Side-chain choices in a minibinder for a YwqK family antitoxin

The target is a YwqK family antitoxin from a Flavobacteriaceae toxin-antitoxin system, or possibly one domain of it. Its binding site spans beta strands and their connecting loops, mixing aromatic, aliphatic and charged side chains.

Target sequence: MKLRILFLLSLAILFSCSTTKEIKENGTSLSQLNGITKEFYENGDLKVDWNYKNNQLNGISEEYHINGTYSKWNYENGQIIEGKSYFKSGKLLQEYTFKNGIRDGTAIRYYETGEKETIWEFENDILISGIAYYPTGEKWIDFKYKNGIPARISTEYYKSGKKKIEWNYKNGELSGESIEYFENGIVKKILNY

Starting minibinder, 91 residues: MKTRKLSKSLRKRVKEKLREMVAELFEAREEGEDAQADLTAHDRKTFMPVEITLIYDKDLTGNGGFYLDAAIGWYDEEELEELVKEAFEES

Modelled complex:
Amino acid sequence: MKLRILFLLSLAILFSCSTTKEIKENGTSLSQLNGITKEFYENGDLKVDWNYKNNQLNGISEEYHINGTYSKWNYENGQIIEGKSYFKSGKLLQEYTFKNGIRDGTAIRYYETGEKETIWEFENDILISGIAYYPTGEKWIDFKYKNGIPARISTEYYKSGKKKIEWNYKNGELSGESIEYFENGIVKKILNY
Amino acid sequence: MKTRKLSKSLRKRVKEKLREMVAELFEAREEGEDAQADLTAHDRKTFMPVEITLIYDKDLTGNGGFYLDAAIGWYDEEELEELVKEAFEES
């Protein structure tokens, strides 16, 4: 028995390879793709509606995941400018922004209730900061980065807003003393890495 | 968009969960039933999620078969594929 595994690639990754994906089949390179080109899974279900204008991705392309989530990728002249993913329910799951085809600005992930789960900030494809939230809306983790690498301190909080843990990093790895607190602010543990 | 490698800690957690998922799918295959198993795990340092769906489709190509779907390109697809292959081979 042969194991058959079908892999799905994110449209954002496929976009970075779009120029190498030049259609060479049947020798019709003189013709240009315009409108929707459809791609299917081996079982016949729709996988992607690729939206082309003159051989370039342009406008909204839609990707349908096997688990029922789906994504909308917005392109202008072959460059991705934003992406959104949705829960099966139609609620917003994730969104991304791009500048000149590169991740830049805010990326947000949501709980299915509509509350923000995580906010990431990017500058020129480099992760700058992140904030994770409890499902009830309070700040949970404040991540800091320097050149895409965990900075010296990232902080975790109790729902009350009091510090719970200060994670200490050196060269992108936990190092030295990280401090855990009781909610009243008294040191609970000193973690040595 | 650049993808990332899984950290050692995340890779271990994903691998352990994948073994559970594969066992569930093999049980469904033995019973002749479709099945789906989902995984979401977060990296401790970035909170970026890895999301993997495994499906057994009893009717795929007349003999049944398995699908892998890894949502949205935070992580290297080849690495996720290898982890899934390892989980199936160890079962």

All structures and outcomes here are computed predictions, not measurements. Each trial mutates the binder and is compared with the working design, the best so far.

1. Binder Met48 rests against target Trp120, Phe122 and Leu127, and binder Thr53 against target Asn67. How is the thermodynamic favourability of binding affected by histidine in place of Met48 and valine in place of Thr53? Result: It is predicted to go down. No reliable pose emerges. Polar histidine may suit that hydrophobic patch poorly, though either mutation could be responsible.

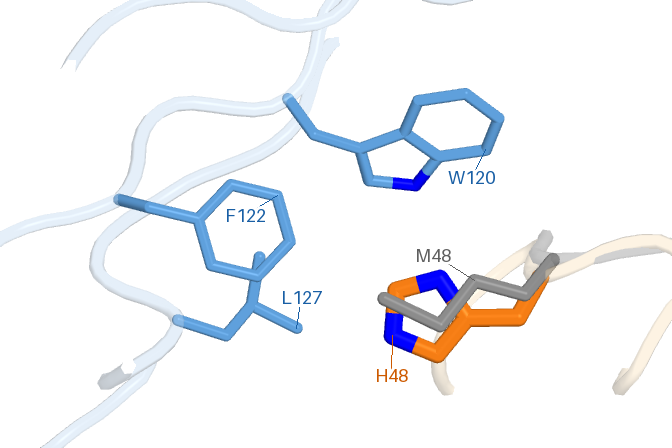
Histidine (orange) in place of Met48 (gray), overlaid on the earlier pose, with target Trp120, Phe122 and Leu127 (blue). Only one of the repeated predictions is pictured each time, with dashes for its possible hydrogen bonds; the description keeps to bonds found in a majority of the models.

2. Binder Thr3 has no steady contact, while Glu51 forms a salt bridge with target Arg109. Is the variant with glutamate in place of Thr3 and isoleucine in place of Glu51 a weaker or stronger partner? Result: Weaker, the prediction suggests. The binder cannot be placed confidently, perhaps because isoleucine cannot pair with arginine's charge.

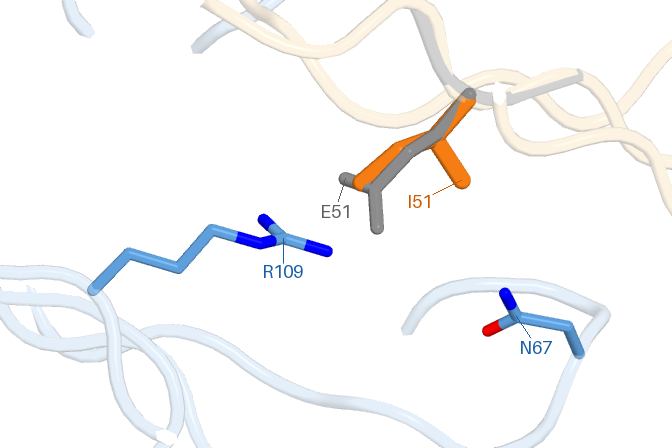
Isoleucine in place of Glu51, overlaid on the earlier pose, with target Asn67 and Arg109.

3. Binder Asp57 and Ile72 only graze target Asn43 and Ser10, respectively. With threonine in place of Asp57 and valine in place of Ile72, would binding get stronger? Result: No, predicted binding stays about the same. Thr57 has no steady partner, and Val72 meets target Leu9 and Ser10. Probably little is lost by removing such marginal contacts.

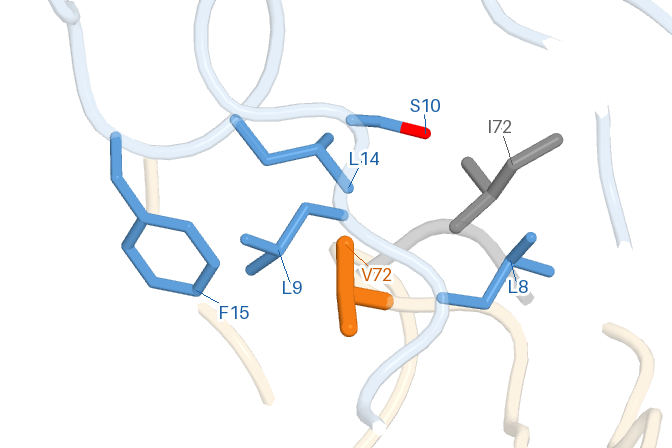
Valine in place of Ile72, with the old binder overlaid on the new pose beside target Leu9 and Ser10.

4. Binder Met48 covers target Trp120, Phe122 and Leu127, while helical Lys85 has no steady contact. How is binding favourability affected by leucine in place of Met48 and isoleucine in place of Lys85? Result: It is essentially unaffected in the prediction. Leu48 retains only target Trp120, while Ile85 and neighbouring Val84 reach target Phe7. Leucine may preserve enough hydrophobic contact, or gains may offset losses.

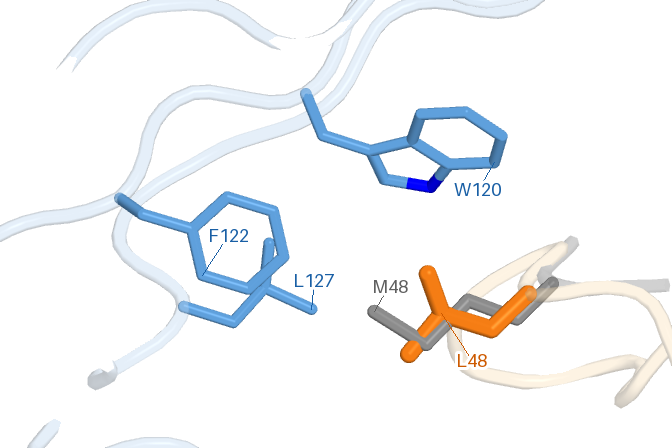
Leucine in place of Met48, with target Trp120, Phe122 and Leu127.

5. Binder Phe47 nestles among target Thr118, Ala132, Trp140 and Phe143, and binder Leu60 touches target Asn43. Do glycine in place of Phe47 and aspartate in place of Leu60 make a weaker or stronger partner? Result: Weaker, as modelled. The pose is uncertain. Glycine plausibly empties an aromatic pocket and loosens the binder's strand, though aspartate may contribute.

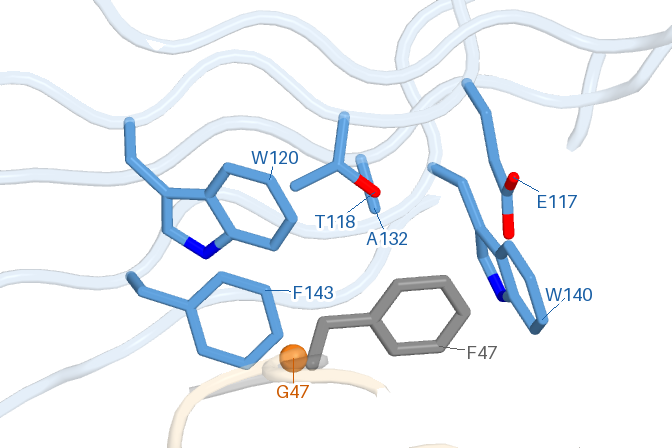
Glycine in place of Phe47, overlaid on the earlier pose, with target Thr118, Ala132, Trp140 and Phe143.

6. Binder loop residue Trp74 lies against target Tyr96, Trp120 and Phe122, and binder Glu81 against target Phe7. With serine in place of Trp74 and tyrosine in place of Glu81, would binding get stronger? Result: No, it is expected to weaken instead. There is no dependable pose, but serine is probably too small to cover that aromatic cluster.

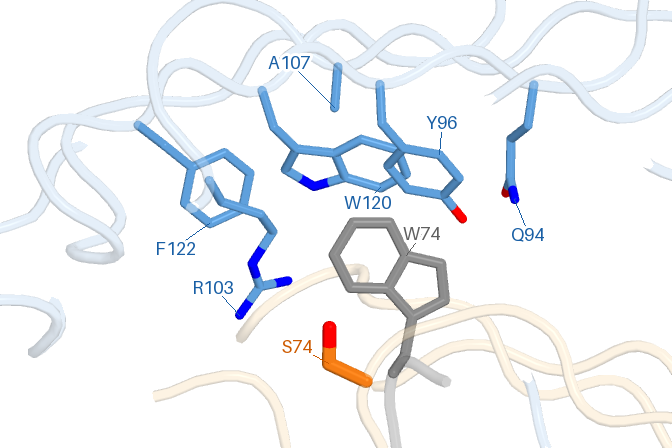
Serine in place of Trp74, overlaid on the earlier pose, with target Tyr96, Trp120 and Phe122.

7. Binder Lys2 hydrogen-bonds through its backbone to target Arg103, while binder Leu68 pairs backbones with target Leu6 and touches Phe7. How is binding favourability affected by arginine in place of Lys2 and tyrosine in place of Leu68? Result: It is predicted to go up sharply, and both mutations enter the working design. Arg2 keeps the backbone bond and adds a salt bridge to target Asp125, whose backbone also bonds to binder Arg4. Tyr68 touches target Phe7 and Leu9. Anchoring at the acidic loop may explain the gain, although neither mutation is tested alone.

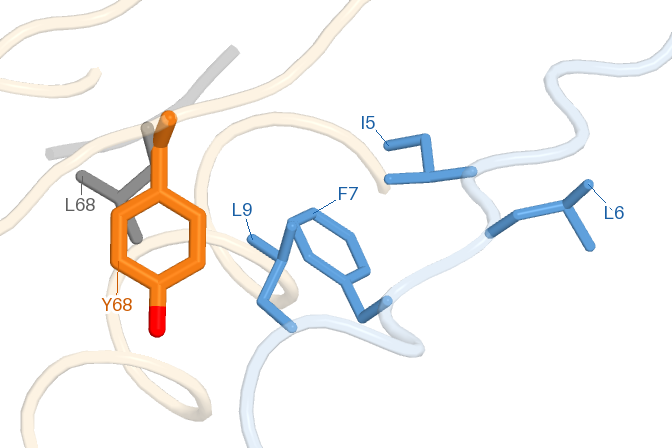
Tyrosine in place of Leu68, with target Leu6, Phe7 and Leu9.

8. Binder Gln36 brushes target Ile66 and Asn67, while binder Trp74 contacts the target's aromatic cluster and Arg103. Do leucine in place of Gln36 and aspartate in place of Trp74 make a weaker or stronger partner? Result: Weaker, by prediction. Leu36 skims target Ile66, and Asp74 forms a salt bridge with target Arg103. That charge pair seemingly cannot replace tryptophan's broad packing.

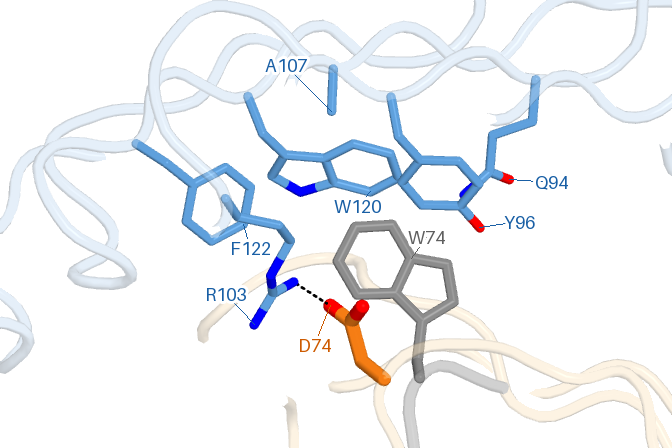
Aspartate in place of Trp74, with target Tyr96, Arg103, Trp120 and Phe122.

9. Binder Arg29 grazes target Leu3, while binder Asp69 touches target Tyr41 and hydrogen-bonds to His65 and the Ile66 backbone. With lysine in place of Arg29 and glycine in place of Asp69, would binding get stronger? Result: No, modelled binding stays about the same. Lys29 has no steady contact and Gly69 only faint ones. The pose shifts, and new contacts from binder Met1 and Arg2 may compensate.

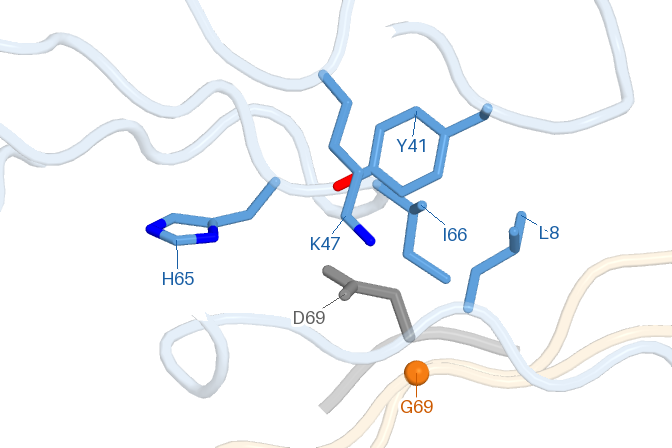
Glycine in place of Asp69, with target Tyr41, His65 and Ile66.

10. Binder Trp74 spans target Tyr96, Arg103, Trp120 and Phe122, and binder Glu81 meets target Phe7. How is binding favourability affected by leucine in place of both Trp74 and Glu81? Result: It is computed to go down. In a shifted pose, Leu74 keeps only target Tyr96, and Leu81 has no steady partner. Hydrophobicity without tryptophan's size appears insufficient.

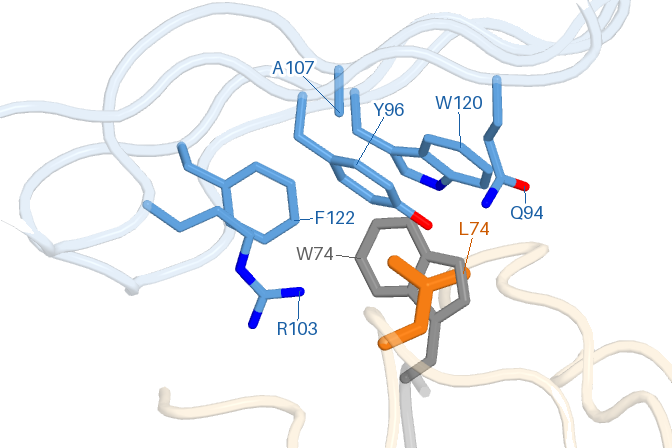
Leucine in place of Trp74, with target Tyr96, Trp120 and Phe122.

11. Binder Ala70 and Ile72 both skim target His65, with Ile72 also brushing nearby target residues including Gln94 and Tyr96. Do isoleucine in place of Ala70 and lysine in place of Ile72 make a weaker or stronger partner? Result: Stronger, the prediction suggests, and both join the working design. Ile70 makes only light contact, while Lys72 lies against target Trp73 and forms a salt bridge with target Glu63. Charge pairing is a plausible reason, though Ile70 may help.

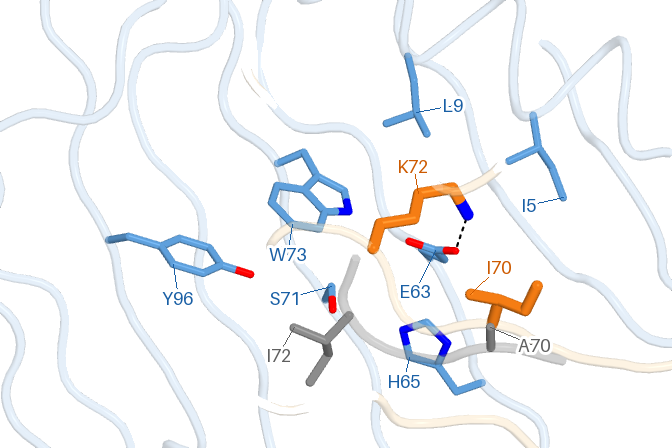
Lysine in place of Ile72 and isoleucine in place of Ala70, with target Glu63, His65 and Trp73.

12. Binder Asp38 scarcely reaches target Asn67, while binder Asp69 hydrogen-bonds to target Tyr41, His65 and the Ile66 backbone. With glutamate in place of Asp38 and histidine in place of Asp69, would binding get stronger? Result: No, it is predicted to weaken instead. Glu38 stays peripheral, and His69 touches target His65 and Ile66 without those bonds. Since glycine is tolerated here, histidine's bulk and the accompanying pose shift may matter more than the lost bonds.

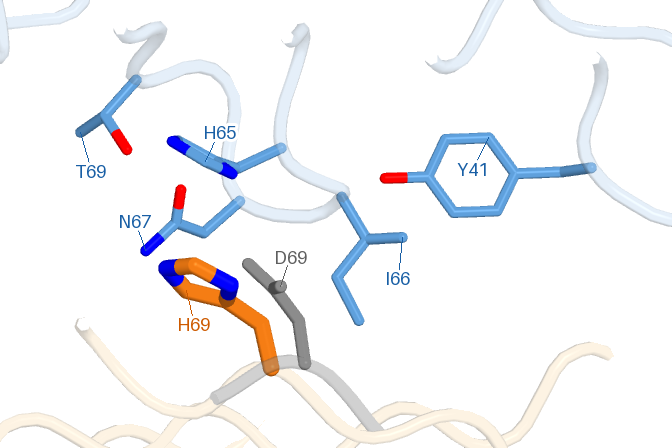
Histidine in place of Asp69, with target Tyr41, His65 and Ile66.

13. Binder Arg4 pairs with target Asp125, while binder Tyr67 contacts target Tyr41, Glu42 and Ile66 and hydrogen-bonds to Asn43. How is binding favourability affected by glutamate in place of Arg4 and phenylalanine in place of Tyr67? Result: It is about unchanged, as modelled. Glu4 forms a salt bridge with target Arg103, and Phe67 preserves the ring's packing. One charge pair may substitute for another, and the hydroxyl seems dispensable.

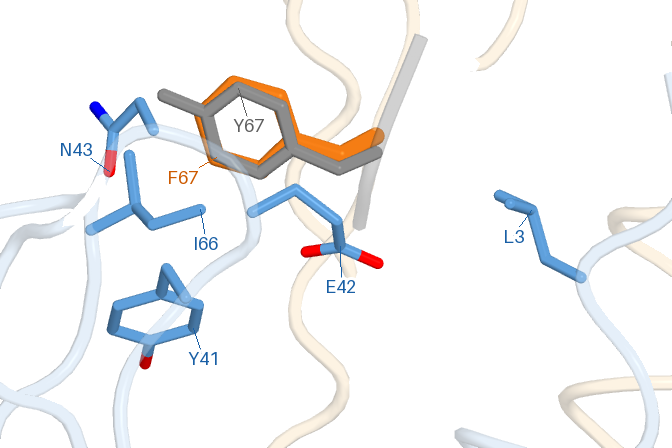
Phenylalanine in place of Tyr67, with target Tyr41, Glu42, Asn43 and Ile66.

14. In the binder's loops, Leu60 leans on target Glu42 and Asn43, and Ala71 grazes target His65. Do glutamine in place of Leu60 and serine in place of Ala71 make a weaker or stronger partner? Result: Much weaker, by prediction. The pose shifts, Gln60 keeps only target Asn43, Ser71 has no steady contact, and binder Tyr67 loses target Glu42. These modest changes do not fully explain the drop.

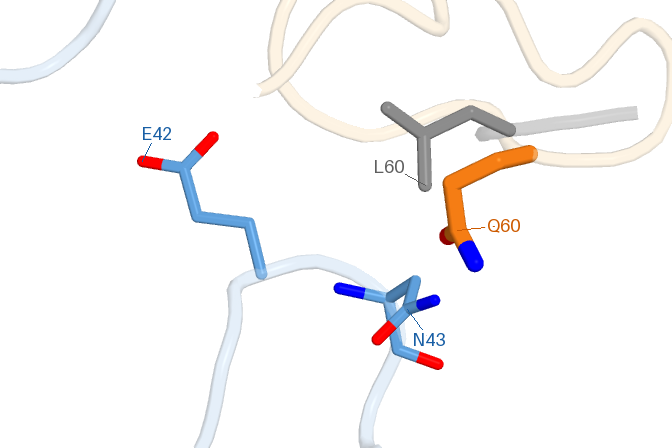
Glutamine in place of Leu60, with target Glu42 and Asn43.

15. Binder Ile55 touches target Ile66, and the backbone of binder Gly73 hydrogen-bonds to target Arg103. With valine in place of Ile55 and aspartate in place of Gly73, would binding get stronger? Result: Yes, it is expected to strengthen, and both enter the working design. The pose shifts, but both contacts persist. Asp73 also meets target Trp73 and hydrogen-bonds to target Gln94 and Tyr96. Reaching polar groups that glycine cannot may explain the gain, though valine's share is unknown.

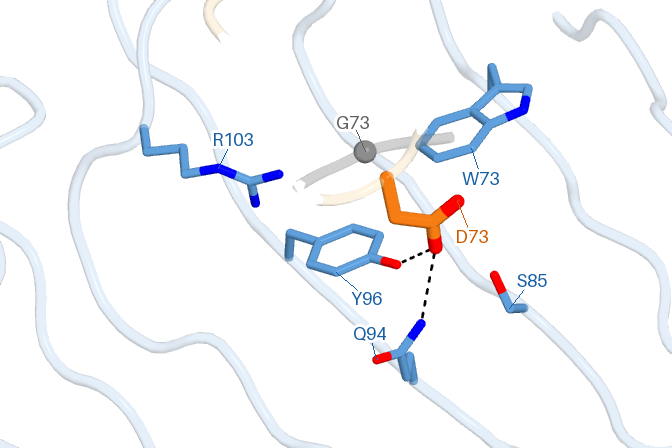
Aspartate in place of Gly73, with target Trp73, Gln94, Tyr96 and Arg103.

16. Binder Asp69 bonds to target Tyr41, His65 and Ile66, while binder Trp74 covers the target's aromatic cluster and now hydrogen-bonds to Gln94. How is binding favourability affected by alanine in place of Asp69 and tyrosine in place of Trp74? Result: It is predicted to fall steeply. No trustworthy pose remains. Given the tolerance for glycine at 69, losing tryptophan is the likelier cause.

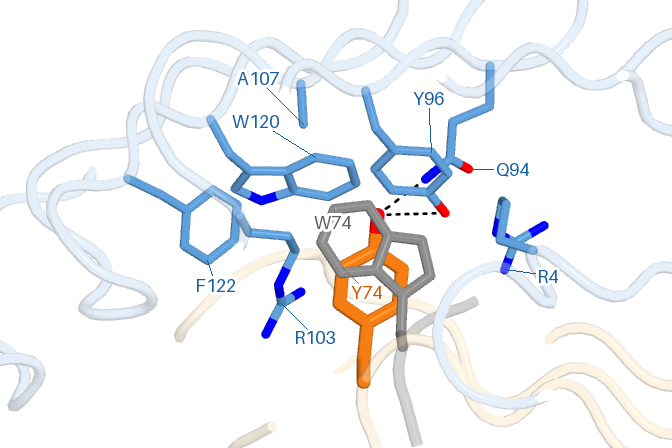
Tyrosine in place of Trp74, with target Gln94, Tyr96, Trp120 and Phe122.

17. Binder strand residues Thr53 and Asp69 both touch target Ile66, with Asp69 also bonding to target Tyr41 and His65. Do tyrosine in place of Thr53 and isoleucine in place of Asp69 make a weaker or stronger partner? Result: Far weaker, as computed. The binder's placement is unresolved, but larger side chains may crowd this surface.

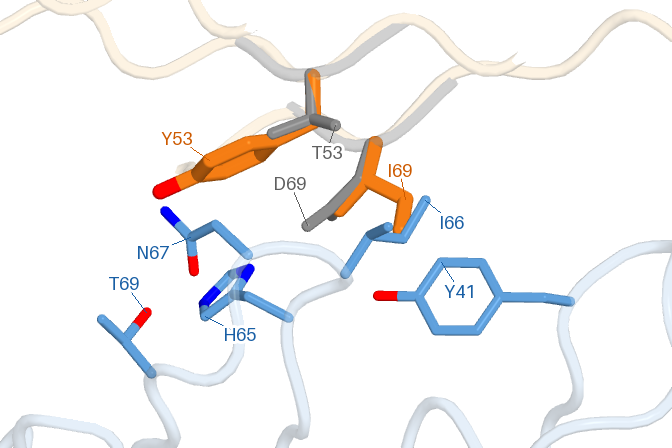
Isoleucine in place of Asp69 and tyrosine in place of Thr53, overlaid on the earlier pose, with target Tyr41, His65 and Ile66.

18. Binder Phe47 occupies the pocket by target Trp140 and Phe143, and binder Pro49 rests against target Arg109. With glycine in place of Phe47 and glutamate in place of Pro49, would binding get stronger? Result: No, predicted binding weakens greatly. No convincing pose emerges. Any attraction between glutamate and arginine probably cannot offset losing the aromatic ring and proline's rigidity.

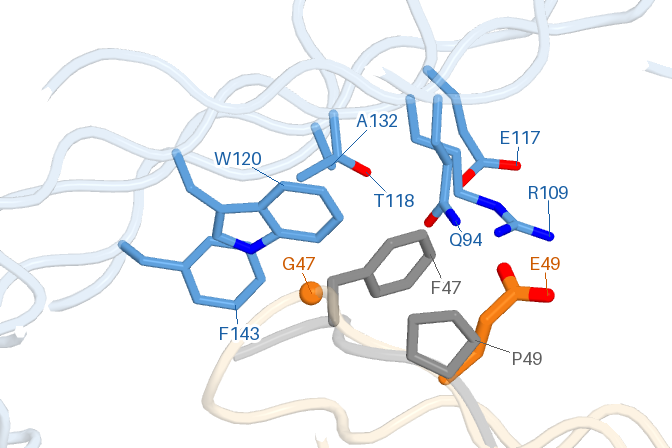
Glycine in place of Phe47 and glutamate in place of Pro49, overlaid on the earlier pose, with target Arg109, Ala132 and Phe143.

The best design overall comes from trial 15 and carries Arg2, Val55, Tyr68, Ile70, Lys72 and Asp73. It ranks far above the start, with a confidently predicted interface.

Final sequence: MRTRKLSKSLRKRVKEKLREMVAELFEAREEGEDAQADLTAHDRKTFMPVEITLVYDKDLTGNGGFYYDIAKDWYDEEELEELVKEAFEES

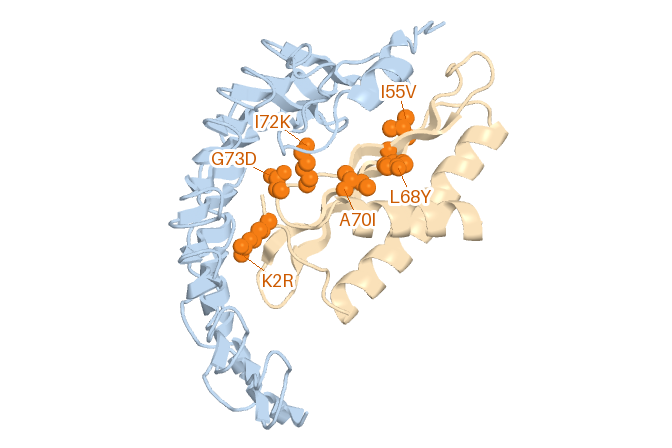
The final complex, with the target pale blue, the binder pale orange and side chains that differ from the start as orange spheres.

For this target, the predictions favour a hydrophobic centre: binder Phe47 beside target Trp140 and Phe143, methionine or leucine at 48 against target Trp120, and binder Trp74 across target Tyr96, Trp120 and Phe122. Every variant replacing Phe47 or Trp74 fares worse, even with tyrosine at 74.

Around that centre, they favour complementary polar groups. Binder Arg2, Glu51 and Lys72 pair with target Asp125, Arg109 and Glu63, respectively, and binder Asp73 hydrogen-bonds to target Gln94 and Tyr96. Binder Lys45 also pairs with target Glu173 but is never varied. Near target Glu42 and Asn43, the preference is for leucine at binder position 60 and an aromatic ring at 67.

The predictions disfavour shrinking the aromatic anchors, putting polar residues at 48 or 60, removing the charge at 51 and adding bulk near target Ile66. Because all mutations come in pairs, these preferences are inferences, firmest where several trials agree.